The target is a bacterial glutaredoxin domain-containing protein.

Target sequence: MKKVKIYTTTTCPYCRMEKDFLDSKKVQYEEVLIDHDTKAAQEMMNLSGQLGVPFTSVTDENGKEATILGFDKREIAYQIGISVD

Starting binder sequence: GVEVAVLYNKKKRRAGVVLRTRSPRLIRRVRRLLERYGLSPRPREEEERLAEYAGPRRLPDGSLFVEFATDKRLYSEEEVERIARELAEVVRSN

Here is the predicted structure of the unmutated complex.
Amino acid sequence: MKKVKIYTTTTCPYCRMEKDFLDSKKVQYEEVLIDHDTKAAQEMMNLSGQLGVPFTSVTDENGKEATILGFDKREIAYQIGISVD
Amino acid sequence: GVEVAVLYNKKKRRAGVVLRTRSPRLIRRVRRLLERYGLSPRPREEEERLAEYAGPRRLPDGSLFVEFATDKRLYSEEEVERIARELAEVVRSN
Repeated sequence: MKKVKIYTTTTCPYCRMEKDFLDSKKVQYEEVLIDHDTKAAQEMMNLSGQLGVPFTSVTDENGKEATILGFDKREIAYQIGISVD
Repeated sequence: GVEVAVLYNKKKRRAGVVLRTRSPRLIRRVRRLLERYGLSPRPREEEERLAEYAGPRRLPDGSLFVEFATDKRLYSEEEVERIARELAEVVRSN
């Protein structure tokens, strides 16, 4: 089972759009708010080298991790293994 | 309270600072310090549907959140450690 984590801020419009997309596809994900959790901000910096949100991490069953910067619907769907429609 | 973190990606040598506080004065003091290190309250420009912000944002709980970053400079571990020490002193003395 793939693990999906999305790094967001409280007021981010594109983050809401990504969550709406994932919800519509019944994808389970963990949301971590970098404006309320500095450990999460550090995790995102370690993975991406930058502070822009949304930032998505997808980890497969073998622990292989893929990351997506921004709400790139096509790439997010590809990494999770769902359709964009 | 006050939450602050100095963030560093050693591989890419990129640094940033996040700050959440109810004190606009603390934000001004931190901004002045970080300008000496080339960090400013700037989000990255929109790329692949990213949020674009300049300056502090007010959170629902009334606190202010600000991110300091740059895409124009690389940082050594020693520089980041110095930034962290100076930042901690500014926060303590506020």

All structures here are modeled, so every effect on binding is a prediction rather than a measurement.

## Mutant 1

Problem: What happens on changing binder loop residue Glu45 to Phe?

Solution: Predicted affinity falls. Glu45 has no stable partner, whereas Phe reaches target Tyr14. However, binder Arg49 loses target Phe71, and binder Leu50 loses target Gly52 and Val53, which may outweigh the gain. The starting design remains the template, the best design so far.

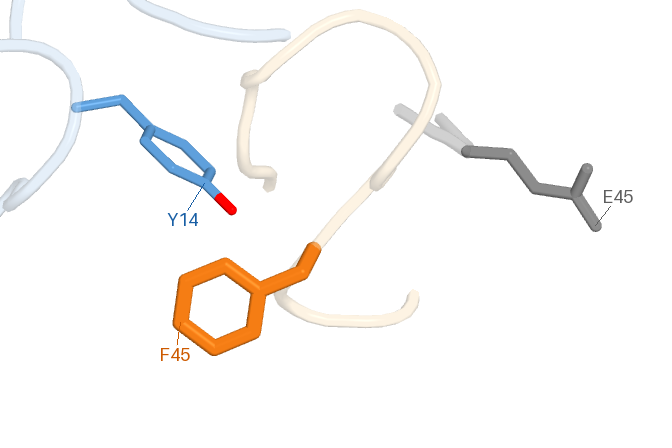
Glu45 to Phe near target Tyr14, with the old binder overlaid on the new pose (old side chain gray, new orange, target blue). Only one of the repeated predictions is pictured each time, with dashes for its possible hydrogen bonds; the discussion ignores those that don't recur across predictions.

## Mutant 2

Problem: In the same loop, what does Ala51 to Gly do?

Solution: It is expected to reduce affinity. The backbone hydrogen bond to target Val53 disappears, and neighboring contacts go too. Glycine's flexibility probably makes this stretch harder to hold in place.

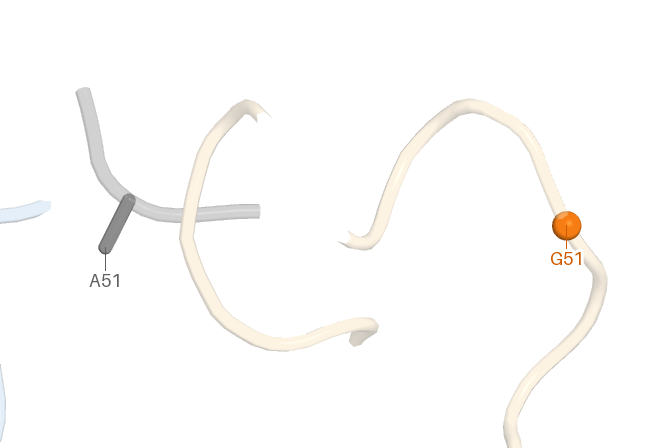
Ala51 to Gly, old binder overlaid on the new pose, with no target residue near enough to draw.

## Mutant 3

Problem: How does Gly16 to Met, in the binder's second strand, fare?

Solution: The mutation is computed to be unfavorable. Glycine only grazes target Met45 and Leu51, while methionine rests against both and Gln50. Yet binder Arg20 loses its hydrogen bond to target Asp35, suggesting that the bulk unseats the strand.

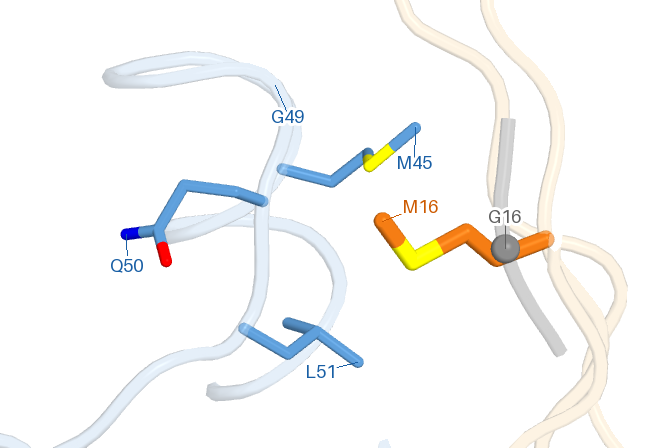
Gly16 to Met among target Met45, Gly49, Gln50 and Leu51.

## Mutant 4

Problem: What follows from Arg14 to Lys on that strand?

Solution: Predicted affinity rises, and this mutant becomes the template. Both side chains are positive and lie against target Gly49, so the contacts do not explain the gain.

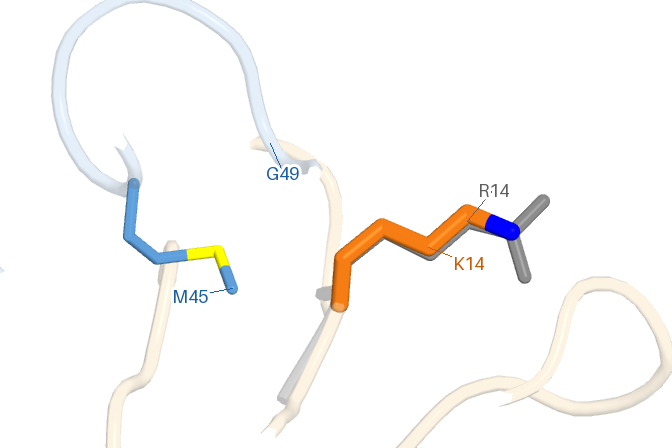
Arg14 to Lys beside target Met45 and Gly49.

## Mutant 5

Problem: What is the effect of the loop mutation Glu46 to Pro?

Solution: Predicted affinity falls. Neither residue holds a lasting target contact here, but binder Leu50 moves from target Gly52 and Leu69 to Tyr14 and Phe71. Proline restricts the backbone, so it may act through loop shape.

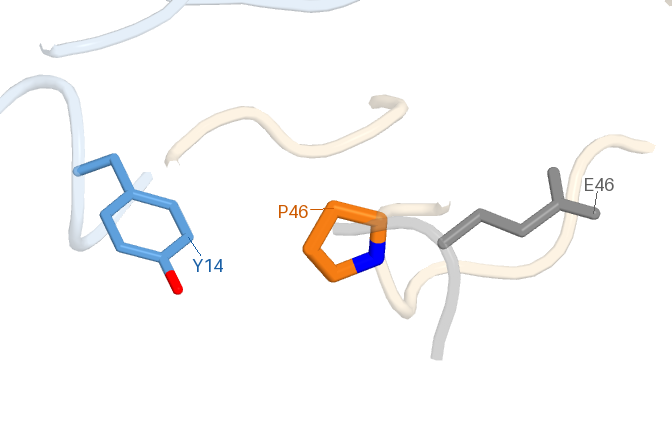
Glu46 to Pro near target Tyr14.

## Mutant 6

Problem: How does Glu67 to Met, in the binder's fourth strand, compare?

Solution: It is expected to enhance affinity and joins the template. Methionine keeps glutamate's contact with target Leu51 and adds Gly52. A flexible, nonpolar chain plausibly suits this patch better than a charge. Binder Leu50 also shifts to target Tyr14 and Phe71, although that shift accompanies a loss in mutant 5.

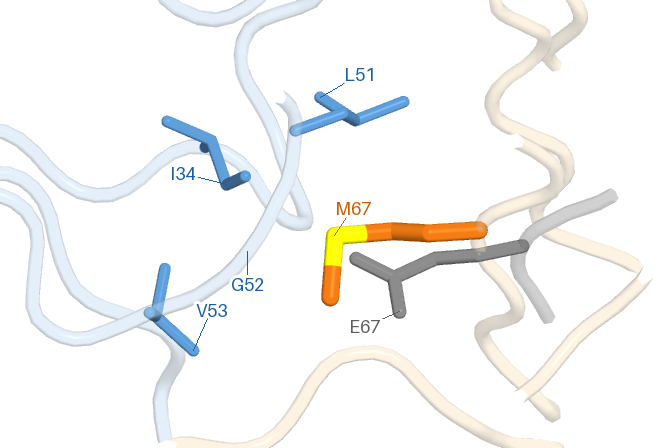
Glu67 to Met with target Ile34, Leu51, Gly52 and Val53.

## Mutant 7

Problem: What does Glu45 to Phe do on this template?

Solution: Predicted affinity is about the same, so the template stays. The ring meets target Pro13 and Tyr14 where glutamate has no regular partner, but binder Tyr53 and Phe65 each lose contact elsewhere. Comparison with mutant 1 suggests that a mutation's effect depends on its background.

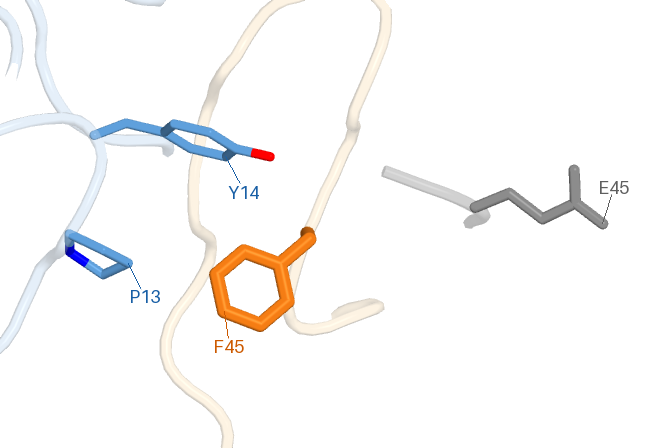
Glu45 to Phe by target Pro13 and Tyr14, old binder overlaid on the new pose.

## Mutant 8

Problem: What about Leu59 to Phe, in the binder's third strand?

Solution: This is computed to be unfavorable. The ring retains leucine's contact with target Asp35 and adds Thr10 and His36. Meanwhile, binder Leu50 and Glu52 lose their backbone hydrogen bonds to target Phe71 and Val53, respectively, probably costing more than the ring gains.

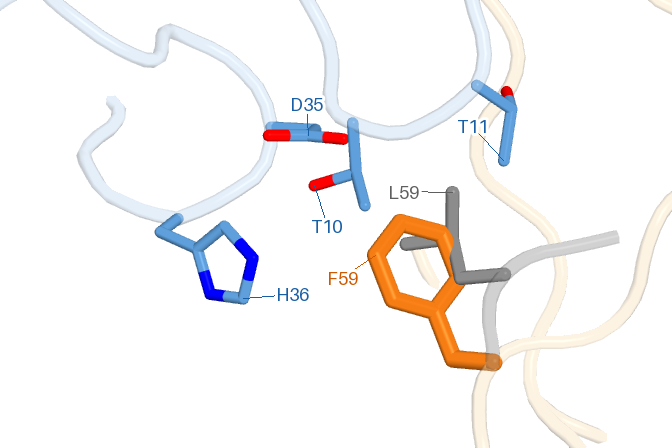
Leu59 to Phe with target Thr10, Thr11, Asp35 and His36.

## Mutant 9

Problem: How does the fourth strand respond to Met67 to His?

Solution: Predicted affinity falls sharply. Histidine still touches target Leu51 but loses Gly52, and binder Leu50 gives up its backbone bond to target Phe71. A rigid, polar ring seems poorly suited to this nonpolar patch.

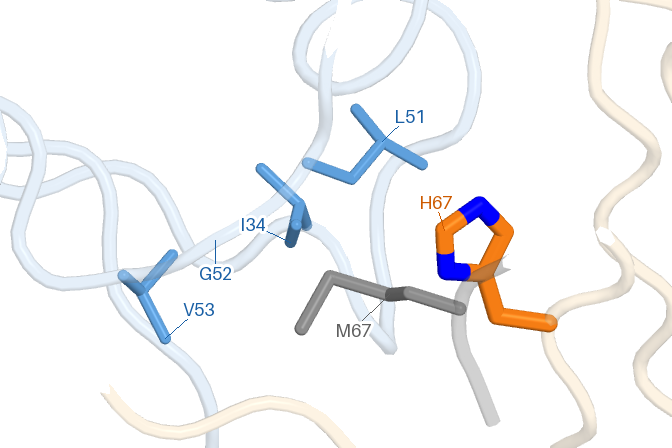
Met67 to His with target Ile34, Leu51, Gly52 and Val53.

## Mutant 10

Problem: What if the loop carries both Glu45 to Phe and Glu46 to Pro?

Solution: Predicted affinity hardly moves, and the pair is not kept. Neither glutamate consistently engages the target, nor does proline, while Phe now finds target Gly52 and Leu69. Proline may redirect the ring, without net benefit.

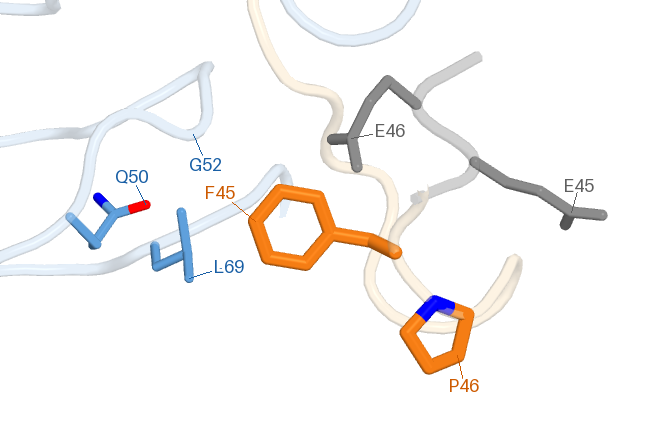
Glu45 to Phe and Glu46 to Pro near target Gln50, Gly52 and Leu69, old binder overlaid on the new pose.

## Mutant 11

Problem: What comes of Phe65 to Val, in the fourth strand?

Solution: It is expected to reduce affinity greatly. Phenylalanine spans target Thr9, Ile34 and Asp35, whereas valine reaches only Asp35. Binder Met67 picks up target Ile34 and Asp35, but apparently cannot replace the broad ring.

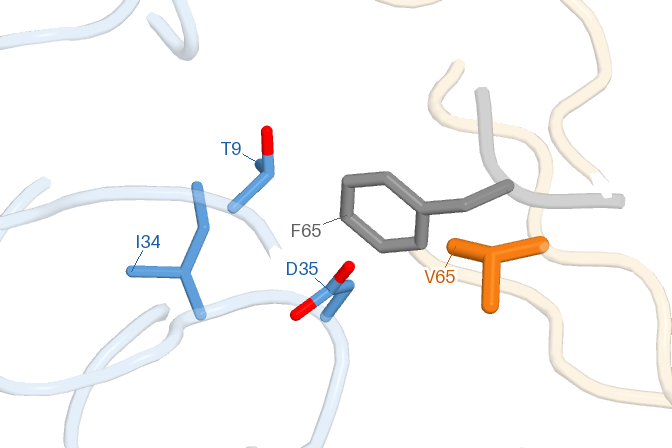
Phe65 to Val facing target Thr9, Ile34 and Asp35.

## Mutant 12

Problem: How do the loop mutations Leu50 to Ile and Ala51 to Val fare together?

Solution: They are computed to be roughly neutral, leaving the template unchanged. Isoleucine keeps target Tyr14 but loses Phe71, backbone bond included. Valine settles against target Gly52 and Leu69, where alanine only skims the surface. These effects may cancel.

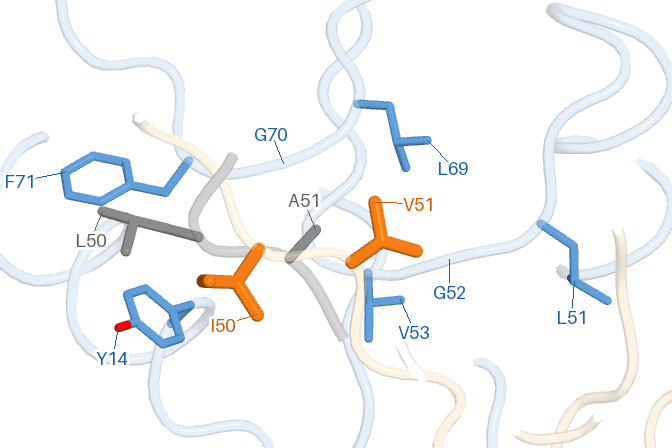
Leu50 to Ile and Ala51 to Val amid target residues including Tyr14, Gly52, Leu69 and Phe71.

## Mutant 13

Problem: In the third strand, what does Arg57 to His do?

Solution: Predicted affinity holds about level, and arginine stays. Both residues merely brush target Thr11, so there seems to be little at stake in the exchange.

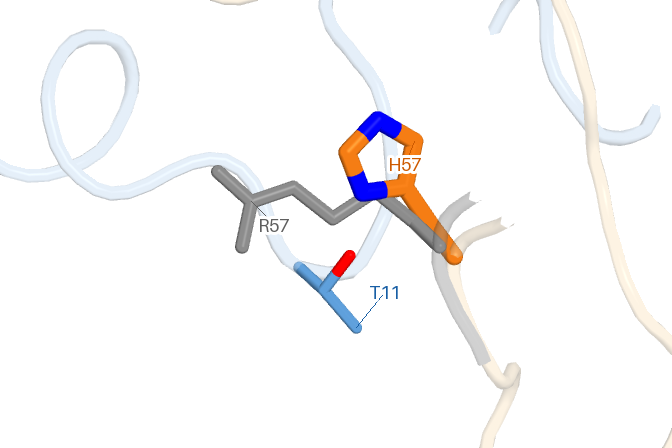
Arg57 to His beside target Thr11.

## Mutant 14

Problem: What results from Lys14 to Asp in the second strand, plus Arg49 to Tyr in the loop?

Solution: The pair is computed to be strongly unfavorable. Aspartate loosens lysine's contact with target Gly49, and tyrosine lacks arginine's backbone hydrogen bond to target Phe71. Either loss, or the removal of positive charge, could be responsible.

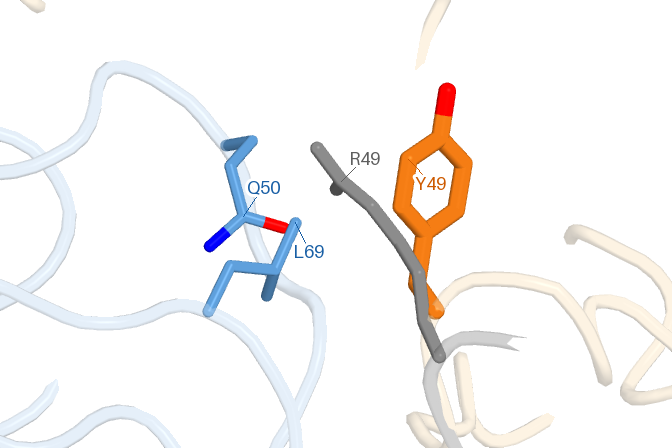
Arg49 to Tyr near target Gln50 and Leu69.

## Mutant 15

Problem: What results from Arg44 to Pro in the loop, plus Arg57 to Gln in the third strand?

Solution: Predicted affinity rises, and both enter the template. The arginines touch the target only lightly. Proline makes no lasting contact, but glutamine hydrogen-bonds to target Thr9. New bonds also link the binder's Arg58 backbone to target Thr11, and binder Asp61 to target His36. This network may help, as may a stiffer loop, but neither mutation is tested alone.

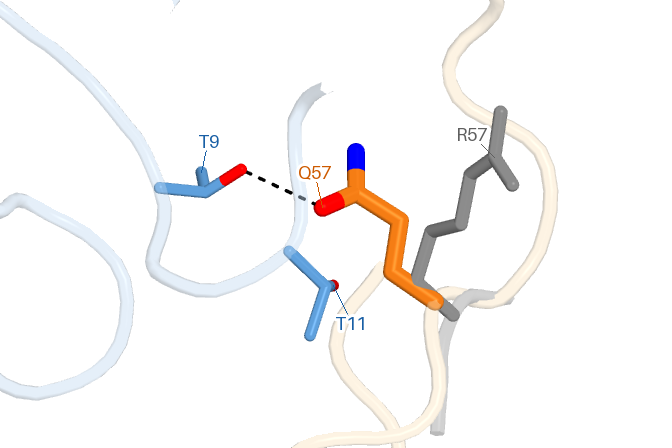
Arg57 to Gln beside target Thr9 and Thr11.

## Mutant 16

Problem: How does Asn9 to Asp, in the binder's first strand, compare?

Solution: Predicted affinity falls steeply. Asparagine hydrogen-bonds to the backbone of target Met45 and Asn46; aspartate still touches Met45 but loses those bonds. The likely reason is that an amide can donate hydrogen bonds to backbone carbonyls, while a carboxylate cannot.

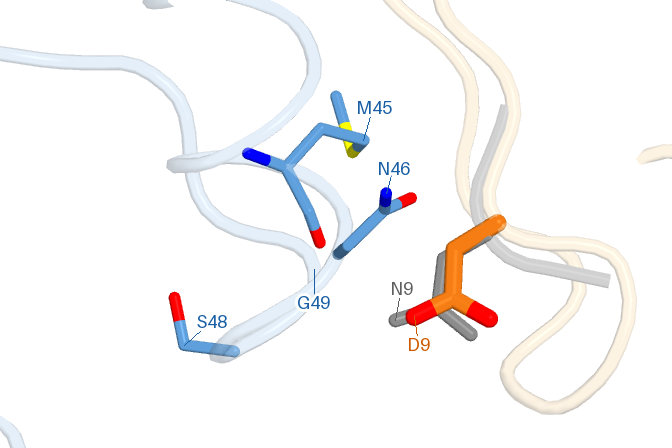
Asn9 to Asp with target Met45, Asn46, Ser48 and Gly49.

## Mutant 17

Problem: What happens with Leu59 to Ile, in the third strand?

Solution: It is expected to reduce affinity. Both isomers contact target Asp35, but binder Arg58 loses its backbone bond to target Thr11. Together with mutant 8, this suggests that leucine's particular shape matters.

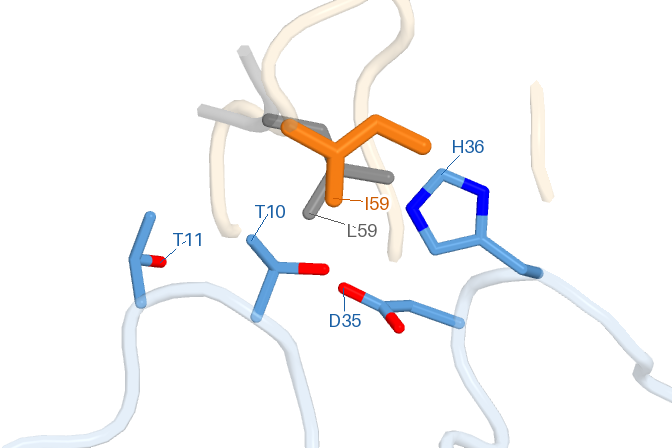
Leu59 to Ile with target Thr10, Thr11, Asp35 and His36.

## Mutant 18

Problem: What is the effect of Ala5 to Glu, in the first strand?

Solution: It is computed to be unfavorable. Glutamate keeps alanine's contact with target Thr38 and reaches Lys39, but binder Arg58 and Asp61 lose their bonds to target Thr11 and His36. The longer, charged chain may nudge the binder out of position.

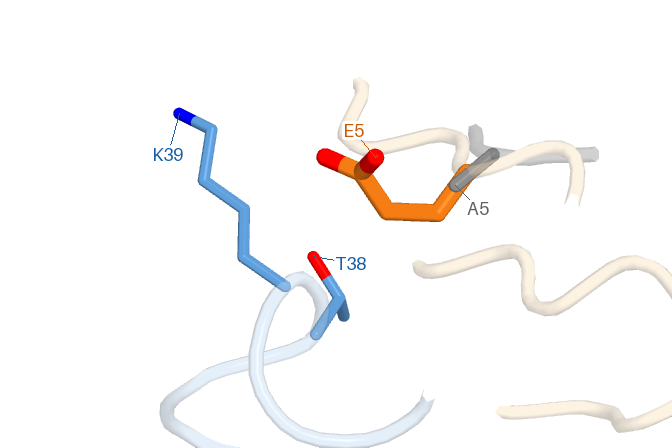
Ala5 to Glu near target Thr38 and Lys39.

## What the predictions favor

The best design is mutant 15, carrying Arg14 to Lys, Arg44 to Pro, Arg57 to Gln and Glu67 to Met. Its predicted affinity is far above that of the starting binder.

Final binder sequence: GVEVAVLYNKKKRKAGVVLRTRSPRLIRRVRRLLERYGLSPRPPEEEERLAEYAGPQRLPDGSLFVMFATDKRLYSEEEVERIARELAEVVRSN

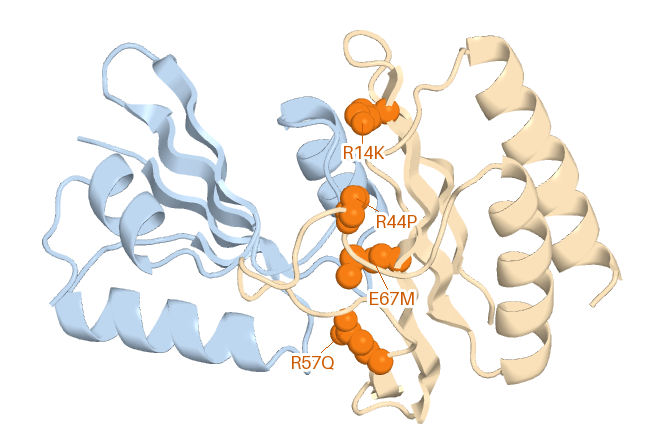
The final complex, with the target pale blue, the binder pale orange and the mutated side chains as orange spheres.

The predictions favor a broad aromatic ring at binder position 65, across target Thr9, Ile34 and Asp35, and a flexible nonpolar chain at binder position 67, against target Leu51 and Gly52. They also call for a hydrogen-bond donor, binder Asn9, facing the backbone of target Met45 and Asn46.

Elsewhere on the binder they prefer Lys14, Leu59, small residues at positions 5 and 16, and Gln57 together with Pro44. The binder loop from Arg49 to Glu52 appears best left bonded, backbone to backbone, with target Phe71 and Val53.

The models argue against aspartate at binder position 9, glycine at 51, valine at 65, histidine at 67, and Asp14 combined with Tyr49. They give no reward for added bulk that gains local contacts at the expense of existing hydrogen bonds.